Q: What surface does this nanobody cover?

A: A mostly helical face of a terpene synthase from Pseudomonas, where charged and polar side chains mix with hydrophobic ones. All structures and binding outcomes here are computed predictions, not laboratory measurements.

Q: The target sequence is: MWSNVSSEILFIASDLLGWFCCQDNLTDEDCTDPESLERQLRGIYNHAFTPNTTSRQPLAVGLADIIRRAGRLMSPLWKQRVGEQYLAYLAPCLVTLMHRAQGTQPGVEGYESLWQNAGGFQVCLEFIYLAQNIQLPSAVYYSPAWQELRSLALNLLKSVNDLLSFRMMENPDEDIYNLVTHLRHTQGYSPEQAALEVSHRIDQWARRFMSAQTLLPGRLAASGYDERAQERAMLCAQALHDQWRGNIAWHLMAPRYQSVRFAG

The starting binder is: QVQLQESGGGLVQPGGSLRLSCAASGFTFRINNMRWYRQAPGEEREFVAFITSIGGFTNYADSVKGRFTISRDNGKNTLYLQMNSLKPEDTAVYFCVAEIAFEPWSWGQGTQVTVSS

Co-folded model of the target and the binder:
């Protein structure tokens, strides 16, 4: 995704990745009561996306700077969409805080609605338009066809991250938004069996993505979009494809991926 | 399975108000993000409003900001759209949409809103 981009865009992307590392530390290591953490998370959003707010909270200042620099290169519409995705990322954080405050455990029934959004990948994906220097029309962005591609890309990114995180984390069975962990608890799978099922789902989602990607120009043409709009949307769709394909990192991940599958 | 039933549509004069409701069943409403879309005759479905699973976080299409308010009542499994200062351009079938990550989105049947000048 990031090859062939300007130095400014690379610095913005690097700052975003560093920002998410710091954000993860706040939510993971903070012993602050849940209400205080909720106020901090809401404050970060408000400072970055609401005019005429001020903050001295370092994460709020950092995000606002990233959004300001990227927004100067993009548009108010793009900034609105990034804000929407940041709010979607907060939903699983707030659900976790609510359960902590009540002394309860999240049920399995909420998992599917929140899992996709728990890693912040939806925010990162909004930066593909910056990398492509393309402003996707609002009607195309919010169309069911585009949202399907975006959702499949998120499933692919989140599930590959879950495989890696499960193997690398000290207490992986405590991560309620990890699909490997989820399958172990709900299906009684061994770690190897759960990883194989996740791999199977990755394959199915990748096939669905490529099928939907192939159909996209025809769906846009049927909706009255001209060839230029179709071409620009297809560049963005290919960027989504490159993102999840590159994240699988076939040569770097495959041996661990394959040996987990062999253990089942 | 997932069922979404919109109501509250009708005929209204420009400048008027309507409140749409969407009764939801067949899934855990309180943890699902919800959306309103609309479709005018001969046009594609258009985004109207979004609300997160934990209420209070919302977003709107630019064409409706300041006039429309999305809300939800998790105790009643009901999504709402308050539409004020209605314009002829708001004439459309309005759809309630449930966002489900592993499955295609679930759409209601729609309710007709007609703003007659």
């Amino acid at each position: 995704m990031w090859s062939n981009v300007s130095s400014e865009i690379l610095f913005i992307a690097s700052d975003l990745l560093g920002w998410f590392c710091c954000q993860d530390n706040l939510t993971d290591e903070d012993c602050t009561d849940p209400e205080s953490l909720e106020r901090q998370l809401r404050g970060i959003y408000n400072h970055a996306f609401t005019p005429n707010t001020t903050s001295r909270q370092p994460l709020a200042v950092g995000l606002a700077d990233i959004i300001r620099r990227a927004g100067r290169l993009m548009s108010p519409l793009w900034k609105q969409r990034v804000g929407e995705q940041y709010l979607a990322y907060l939903a699983p954080c707030l659900v976790t805080l609510m359960h902590r405050a009540q002394g309860t455990q999240p049920g399995v029934e909420g998992y599917e609605s929140l899992w996709q959004n728990a890693g912040g990948f939806q925010v990162c994906l909004e930066f593909i338009y910056l990398a492509q220097n393309i402003q996707l029309p609002s009607a195309v962005y919010y169309s069911p066809a585009w949202q399907e591609l975006r959702s499949l890309a998120l499933n692919l990114l989140k599930s590959v991250n879950d495989l890696l995180s499960f193997r690398m984390m000290e207490n992986p069975d405590e991560d309620i938004y990890n699909l490997v962990t989820h399958l172990r608890h709900t299906q009684g799978y061994s770690p190897e069996q759960a990883a194989l099922e996740v791999s199977h789902r990755i394959d199915q989602w990748a096939r669905r993505f490529m099928s939907a990607q192939t159909l996209l120009p025809g769906r846009l043409a049927a909706s009255g979009y001209d060839e230029r709009a179709q071409e620009r949307a297809m560049l963005c769709a290919q960027a989504l494809h490159d993102q999840w394909r590159g994240n699988i990192a076939w040569h770097l991940m495959a041996p661990r991926y394959q040996s987990v599958r062999f253990a089942g | 399975q997932v069922q979404l039933q919109e109501s509250g549509g009708g005929l209204v004069q420009p400048g008027g108000s309507l409140r749409l409701s969407c009764a939801a069943s067949g899934f855990t409403f309180r943890i699902n993000n919800m959306r309103w879309y609309r479709q005018a005759p001969g046009e594609e479905r258009e985004f109207v409003a979004f609300i997160t699973s934990i209420g209070g976080f919302t977003n709107y299409a630019d064409s409706v900001k300041g006039r429309f308010t999305i809300s939800r009542d998790n105790g009643k499994n009901t999504l709402y759209l308050q539409m004020n200062s209605l314009k002829p351009e708001d004439t459309a079938v309005y759809f309630c949409v449930a966002e489900i990550a592993f499955e295609p989105w679930s759409w209601g049947q729609g309710t007709q809103v007609t703003v007659s000048s």

Each variant is compared with the reference, the best design so far. Is I31L a neutral mutation as far as binding goes?

A: No, it is predicted to be beneficial, and it becomes the reference. In CDR1, isoleucine rests against target G110 and S113, whereas leucine reaches target L114, plausibly a better hydrophobic partner. Binder A101 also gains contact with target W115.

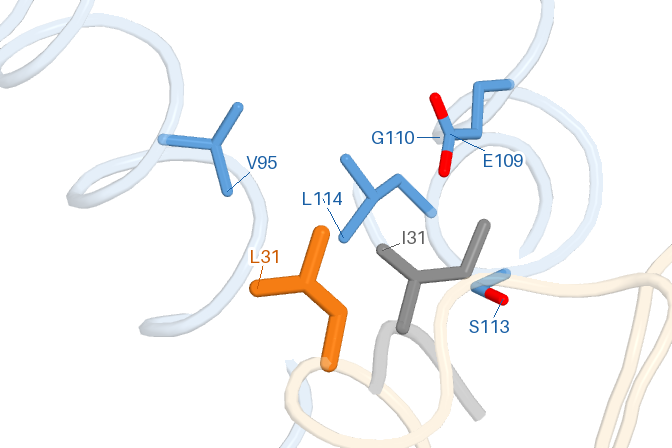
I31L near target G110, S113 and L114, with the old side chain gray, the new one orange and target residues blue. These views use one predicted model apiece and draw its polar contacts as dashes; a bond that most other predictions lack is treated as absent in the text.

Q: Would N59D leave the nanobody binding any differently?

A: Yes, more weakly in the prediction, so N59 stays. This CDR2 asparagine hydrogen-bonds to target Q80, E84 and Y142, while aspartate keeps no stable contact. Its side chain cannot donate hydrogen bonds, and E84 probably repels it.

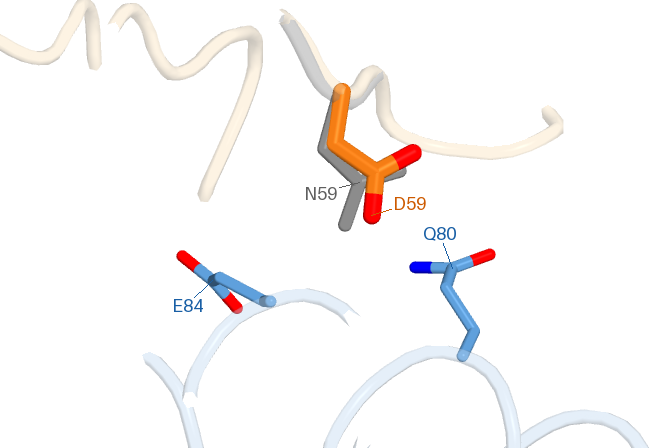
N59D beside target Q80 and E84, with the old binder laid onto the new pose.

Q: Do L31I, S53V and I100V together make the binder stickier?

A: No, it is modelled as less sticky, and the reference stands. Beforehand, binder L31 meets target L114, S53 in CDR2 grazes target A91, and I100 in CDR3 lies against target E112. The variant cannot be placed reliably. Undoing I31L may contribute, but the effects are not separable.

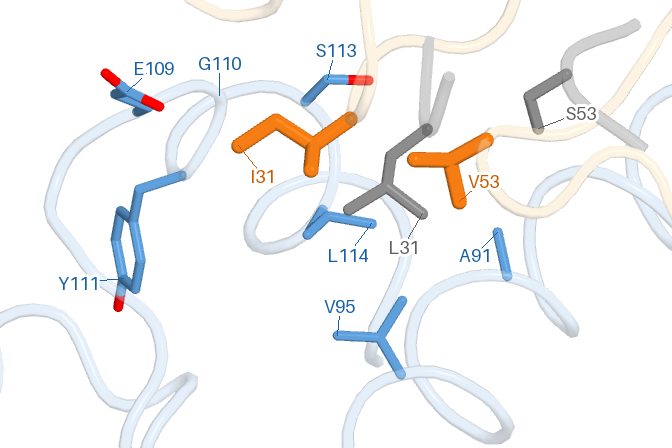
L31I and S53V with target A91, V95, S113 and L114.

Q: Is the combination of L31V, G55T and N59D neutral?

A: No, it is predicted to be highly detrimental and is dropped. It alters the leucine touching target L114, a CDR2 glycine skimming target R42, and the hydrogen-bonding asparagine. No dependable pose emerges. N59D is already unfavorable alone, and the larger loss suggests a further cost from the other mutations.

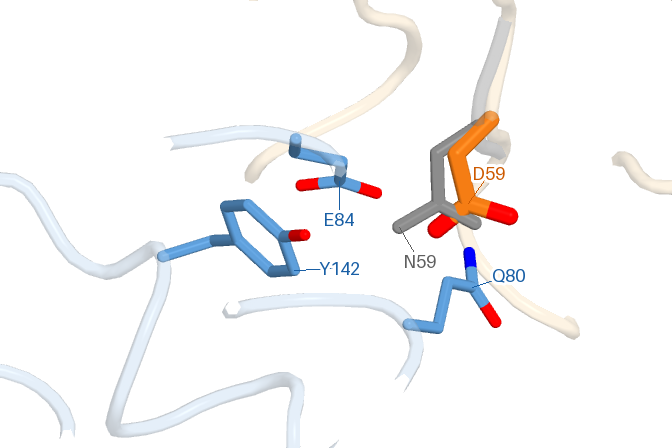
N59D near target Q80, E84 and Y142, with the variant laid onto the earlier design's pose.

Q: Would L31N, R35S and N59I change how it binds?

A: Yes, it is expected to bind far more weakly, so none is kept. In the reference, binder R35 in CDR1 hydrogen-bonds to target Q147. The variant's placement is uncertain, but it plausibly gives up that bond, the hydrophobic contact of binder L31 and the polar network of binder N59 all at once.

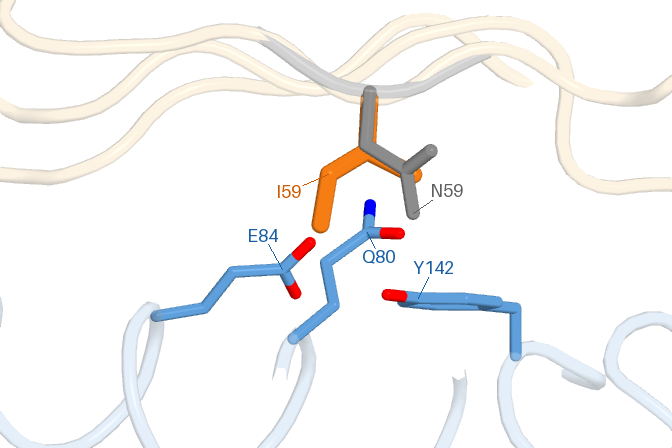
N59I near target Q80, E84 and Y142, with the variant superimposed on the earlier design's pose.

Q: Does A101P make the binder stickier?

A: No, far less sticky by prediction, and alanine stays. This CDR3 residue nestles against target E112 and W115, forming a backbone-to-backbone hydrogen bond with E112. Proline yields no trustworthy pose. It restricts the backbone and lacks an amide hydrogen, either of which could disrupt such a close approach.

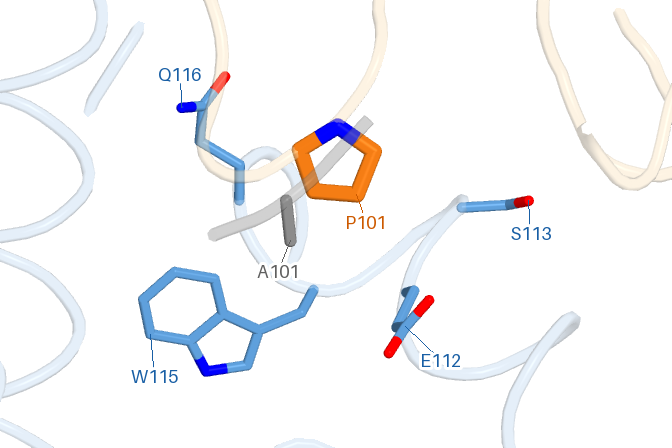
A101P beside target E112, W115 and Q116.

Q: Is A101Y a neutral change?

A: No, it is computed to be highly detrimental and is discarded, again without a reliable pose. Where the two backbones come close enough to bond, beside target E112 and W115, there is probably no room for an aromatic ring.

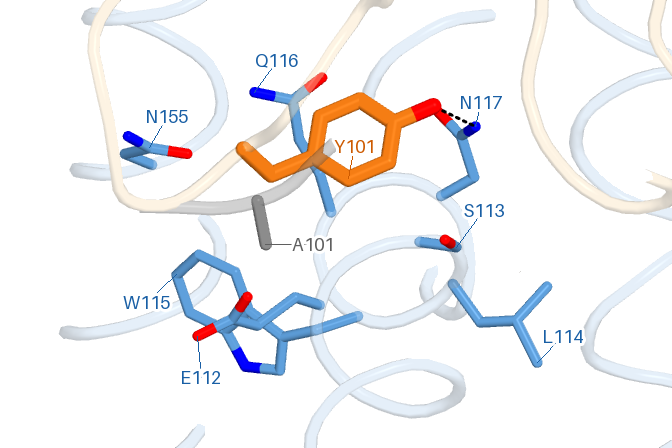
A101Y among target E112, W115, Q116 and N155.

Q: Would N33S leave it binding any differently?

A: No, essentially no differently in the model, so the reference is unchanged. Binder N33 in CDR1 only brushes target A88, and serine makes no lasting contact, so there seems little to lose.

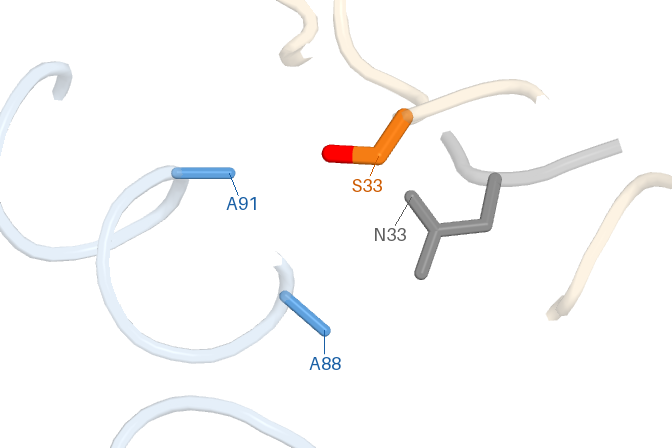
N33S near target A88 and A91.

Q: Do A101G, E103D and W105F make it stickier?

A: Yes, it is predicted to be stickier, and all three CDR3 mutations enter the reference. Glycine keeps the backbone bond to target E112 while shedding alanine's packing. Binder position 103 shifts its glancing contact from target S151 and N155 to R208. Phenylalanine touches target Q147, as tryptophan does, and adds target P144. Nearby, the backbone of binder F102 gains a hydrogen bond to target N155, and binder P104 meets target E148. Smaller residues may let the loop settle better, though no single mutation can take the credit.

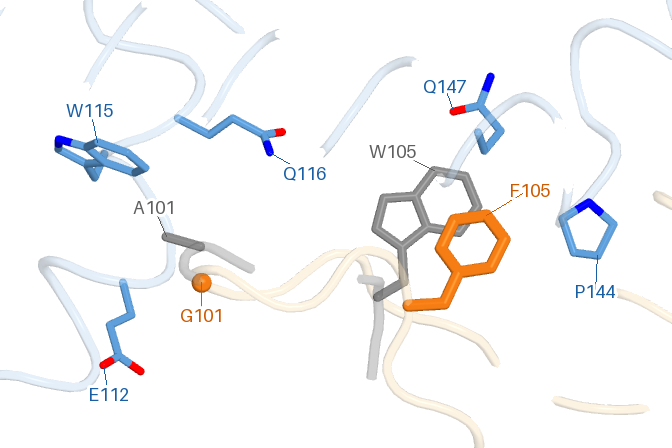
A101G and W105F with target E112, W115, P144 and Q147.

Q: Is F102I neutral for binding?

A: No, it is modelled as detrimental, so F102 remains. Its ring lies against target E112, W115, L179 and W205. Isoleucine retains the first two and adds target Y111, but loses L179, W205 and the backbone bond to target N155. It appears too short to span this largely hydrophobic pocket.

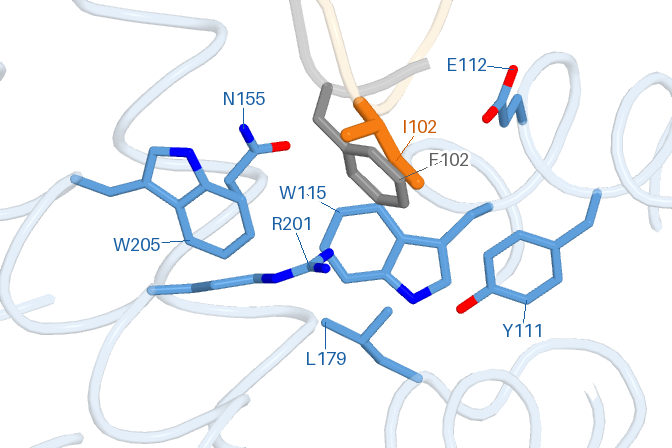
F102I among target Y111, W115, L179 and W205.

Q: Would F102L bind any differently from the reference?

A: Yes, more weakly by prediction, and it is set aside. Leucine preserves the contacts with target E112, W115, W205 and N155, yet misses L179. With either replacement, binder F105 also loses target P144. A large, flat ring seems to fill this pocket better than an aliphatic chain.

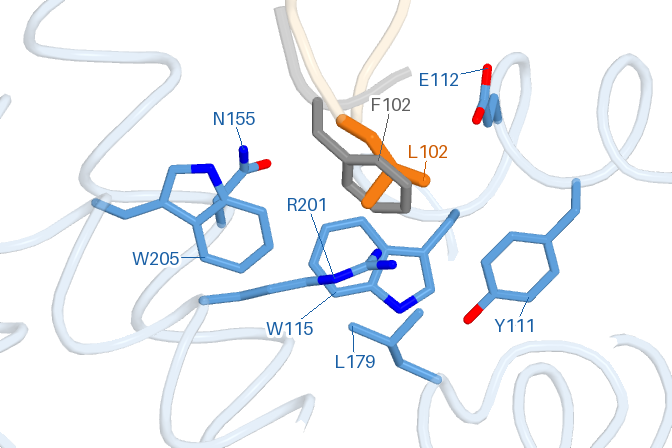
F102L among target W115, N155, L179 and W205.

Q: Does F57V make the binder stickier?

A: Yes, stickier in the model, and it is carried forward. In CDR2, phenylalanine touches target Q80, E84 and L87, while valine touches only L87. A compact hydrophobic group may suit that leucine without crowding its polar neighbors, but the contacts alone do not explain the gain.

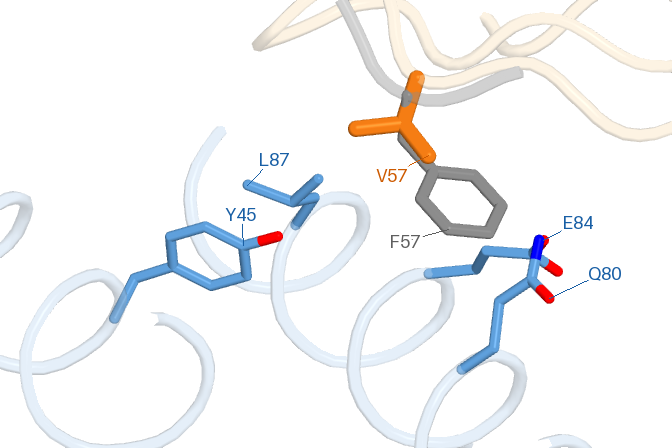
F57V beside target Q80, E84 and L87.

Q: Is F50R a neutral mutation?

A: No, its predicted effect is detrimental, and F50 stays. This CDR2 ring leans on target E84. Arginine forms a salt bridge there and touches target Y142, but binder N32 loses its hydrogen bond to target S113, and binder R35 shifts its packing from target Q147 to Y142. Those disturbances may outweigh the new charge pair.

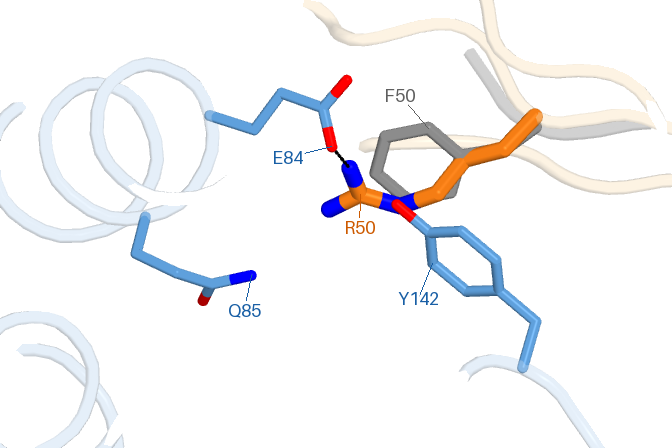
F50R with target E84, Q85 and Y142.

Q: Would N33V make any difference to binding?

A: No, essentially none is predicted, and the reference holds. Like serine, valine gives up the faint contact with target A88. Binder E99 gains a salt bridge to target R150 while binder R35 loses its packing against target Q147, with no evident net effect.

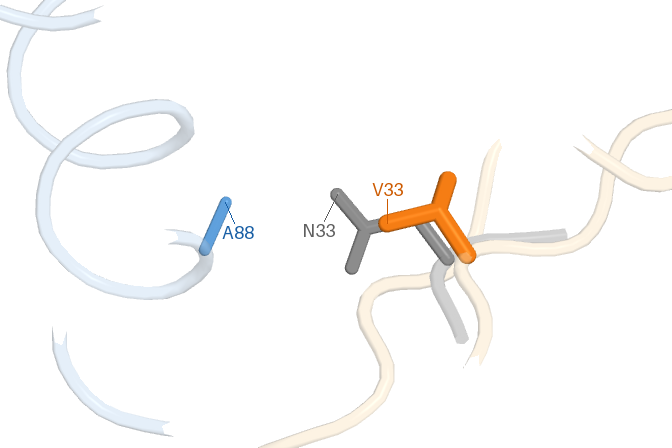
N33V near target A88.

Q: Does G55Y make it stickier?

A: Yes, it is computed to be stickier and becomes the reference. Glycine has no steady partner here, whereas tyrosine hydrogen-bonds to target E38 and lies against target R42, Y45 and L87. Binder I54 also picks up target L87 and L94. A ring with a polar tip seems well matched to this mixed patch.

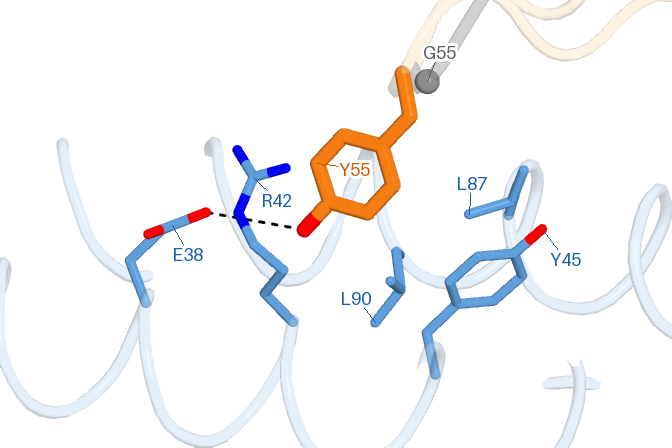
G55Y among target E38, R42, Y45 and L87.

Q: Are N32T, Y55E and P104K neutral together?

A: Yes, about neutral in the prediction, so the reference is retained. Threonine preserves the hydrogen bond to target S113. Glutamate trades the bond to target E38 for a salt bridge with target R42, still touching Y45 and L87. Lysine keeps proline's contact with target S151, loses target E148 and bonds to target Q116, but brings positive charge near target R150. Binder G101 also loses backbone bonds to target Q116 and N155. Gains and losses may cancel.

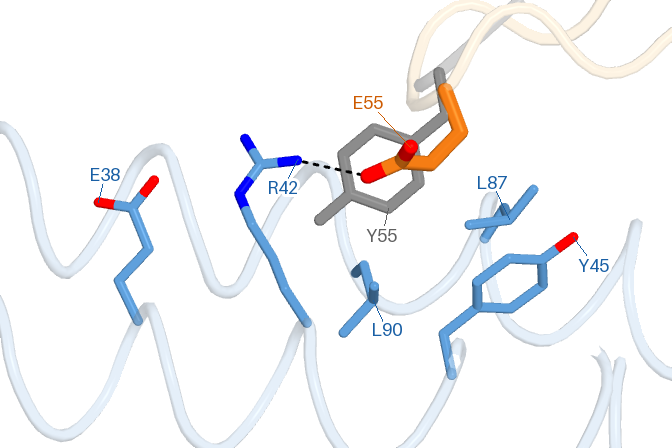
Y55E among target E38, R42, Y45 and L87.

Q: Which design comes out best overall?

A: The one carrying I31L, G55Y, F57V, A101G, E103D and W105F. It is predicted to bind far better than the start, with a confidently modelled interface.

Its sequence is: QVQLQESGGGLVQPGGSLRLSCAASGFTFRLNNMRWYRQAPGEEREFVAFITSIYGVTNYADSVKGRFTISRDNGKNTLYLQMNSLKPEDTAVYFCVAEIGFDPFSWGQGTQVTVSS

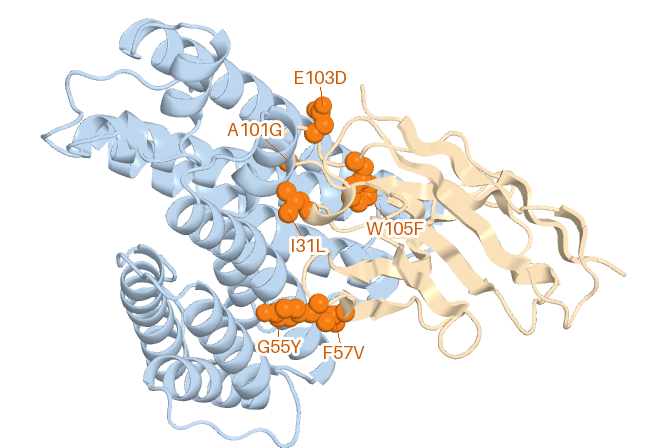
The whole final complex, with the target pale blue, the binder pale orange and side chains that differ from the start as orange spheres.

Q: What does this target want from a binder?

A: In CDR3, the predictions favor phenylalanine at 102, in the pocket lined by target W115, L179 and W205, and a tiny residue at 101 whose backbone can approach target E112. Binder G101, D103 and F105 are favored as a set, with D103 forming a salt bridge to target R208 in the final model.

In CDR1 and CDR2, they favor leucine at 31 against target V95 and L114, tyrosine at 55 reaching target E38 and Y45, compact valine at 57 against target L87, and asparagine at 59 bonding to target Q80 and Y142. Binder framework residues Y37, F47 and W107 cover target Y142 and P144, though no variant tests them.

The predictions disfavor proline or bulk at binder position 101, aliphatic replacements at 102, negative charge at 59 and arginine at 50, despite its salt bridge. Position 33, at the edge of the interface, tolerates serine or valine but gains nothing from either.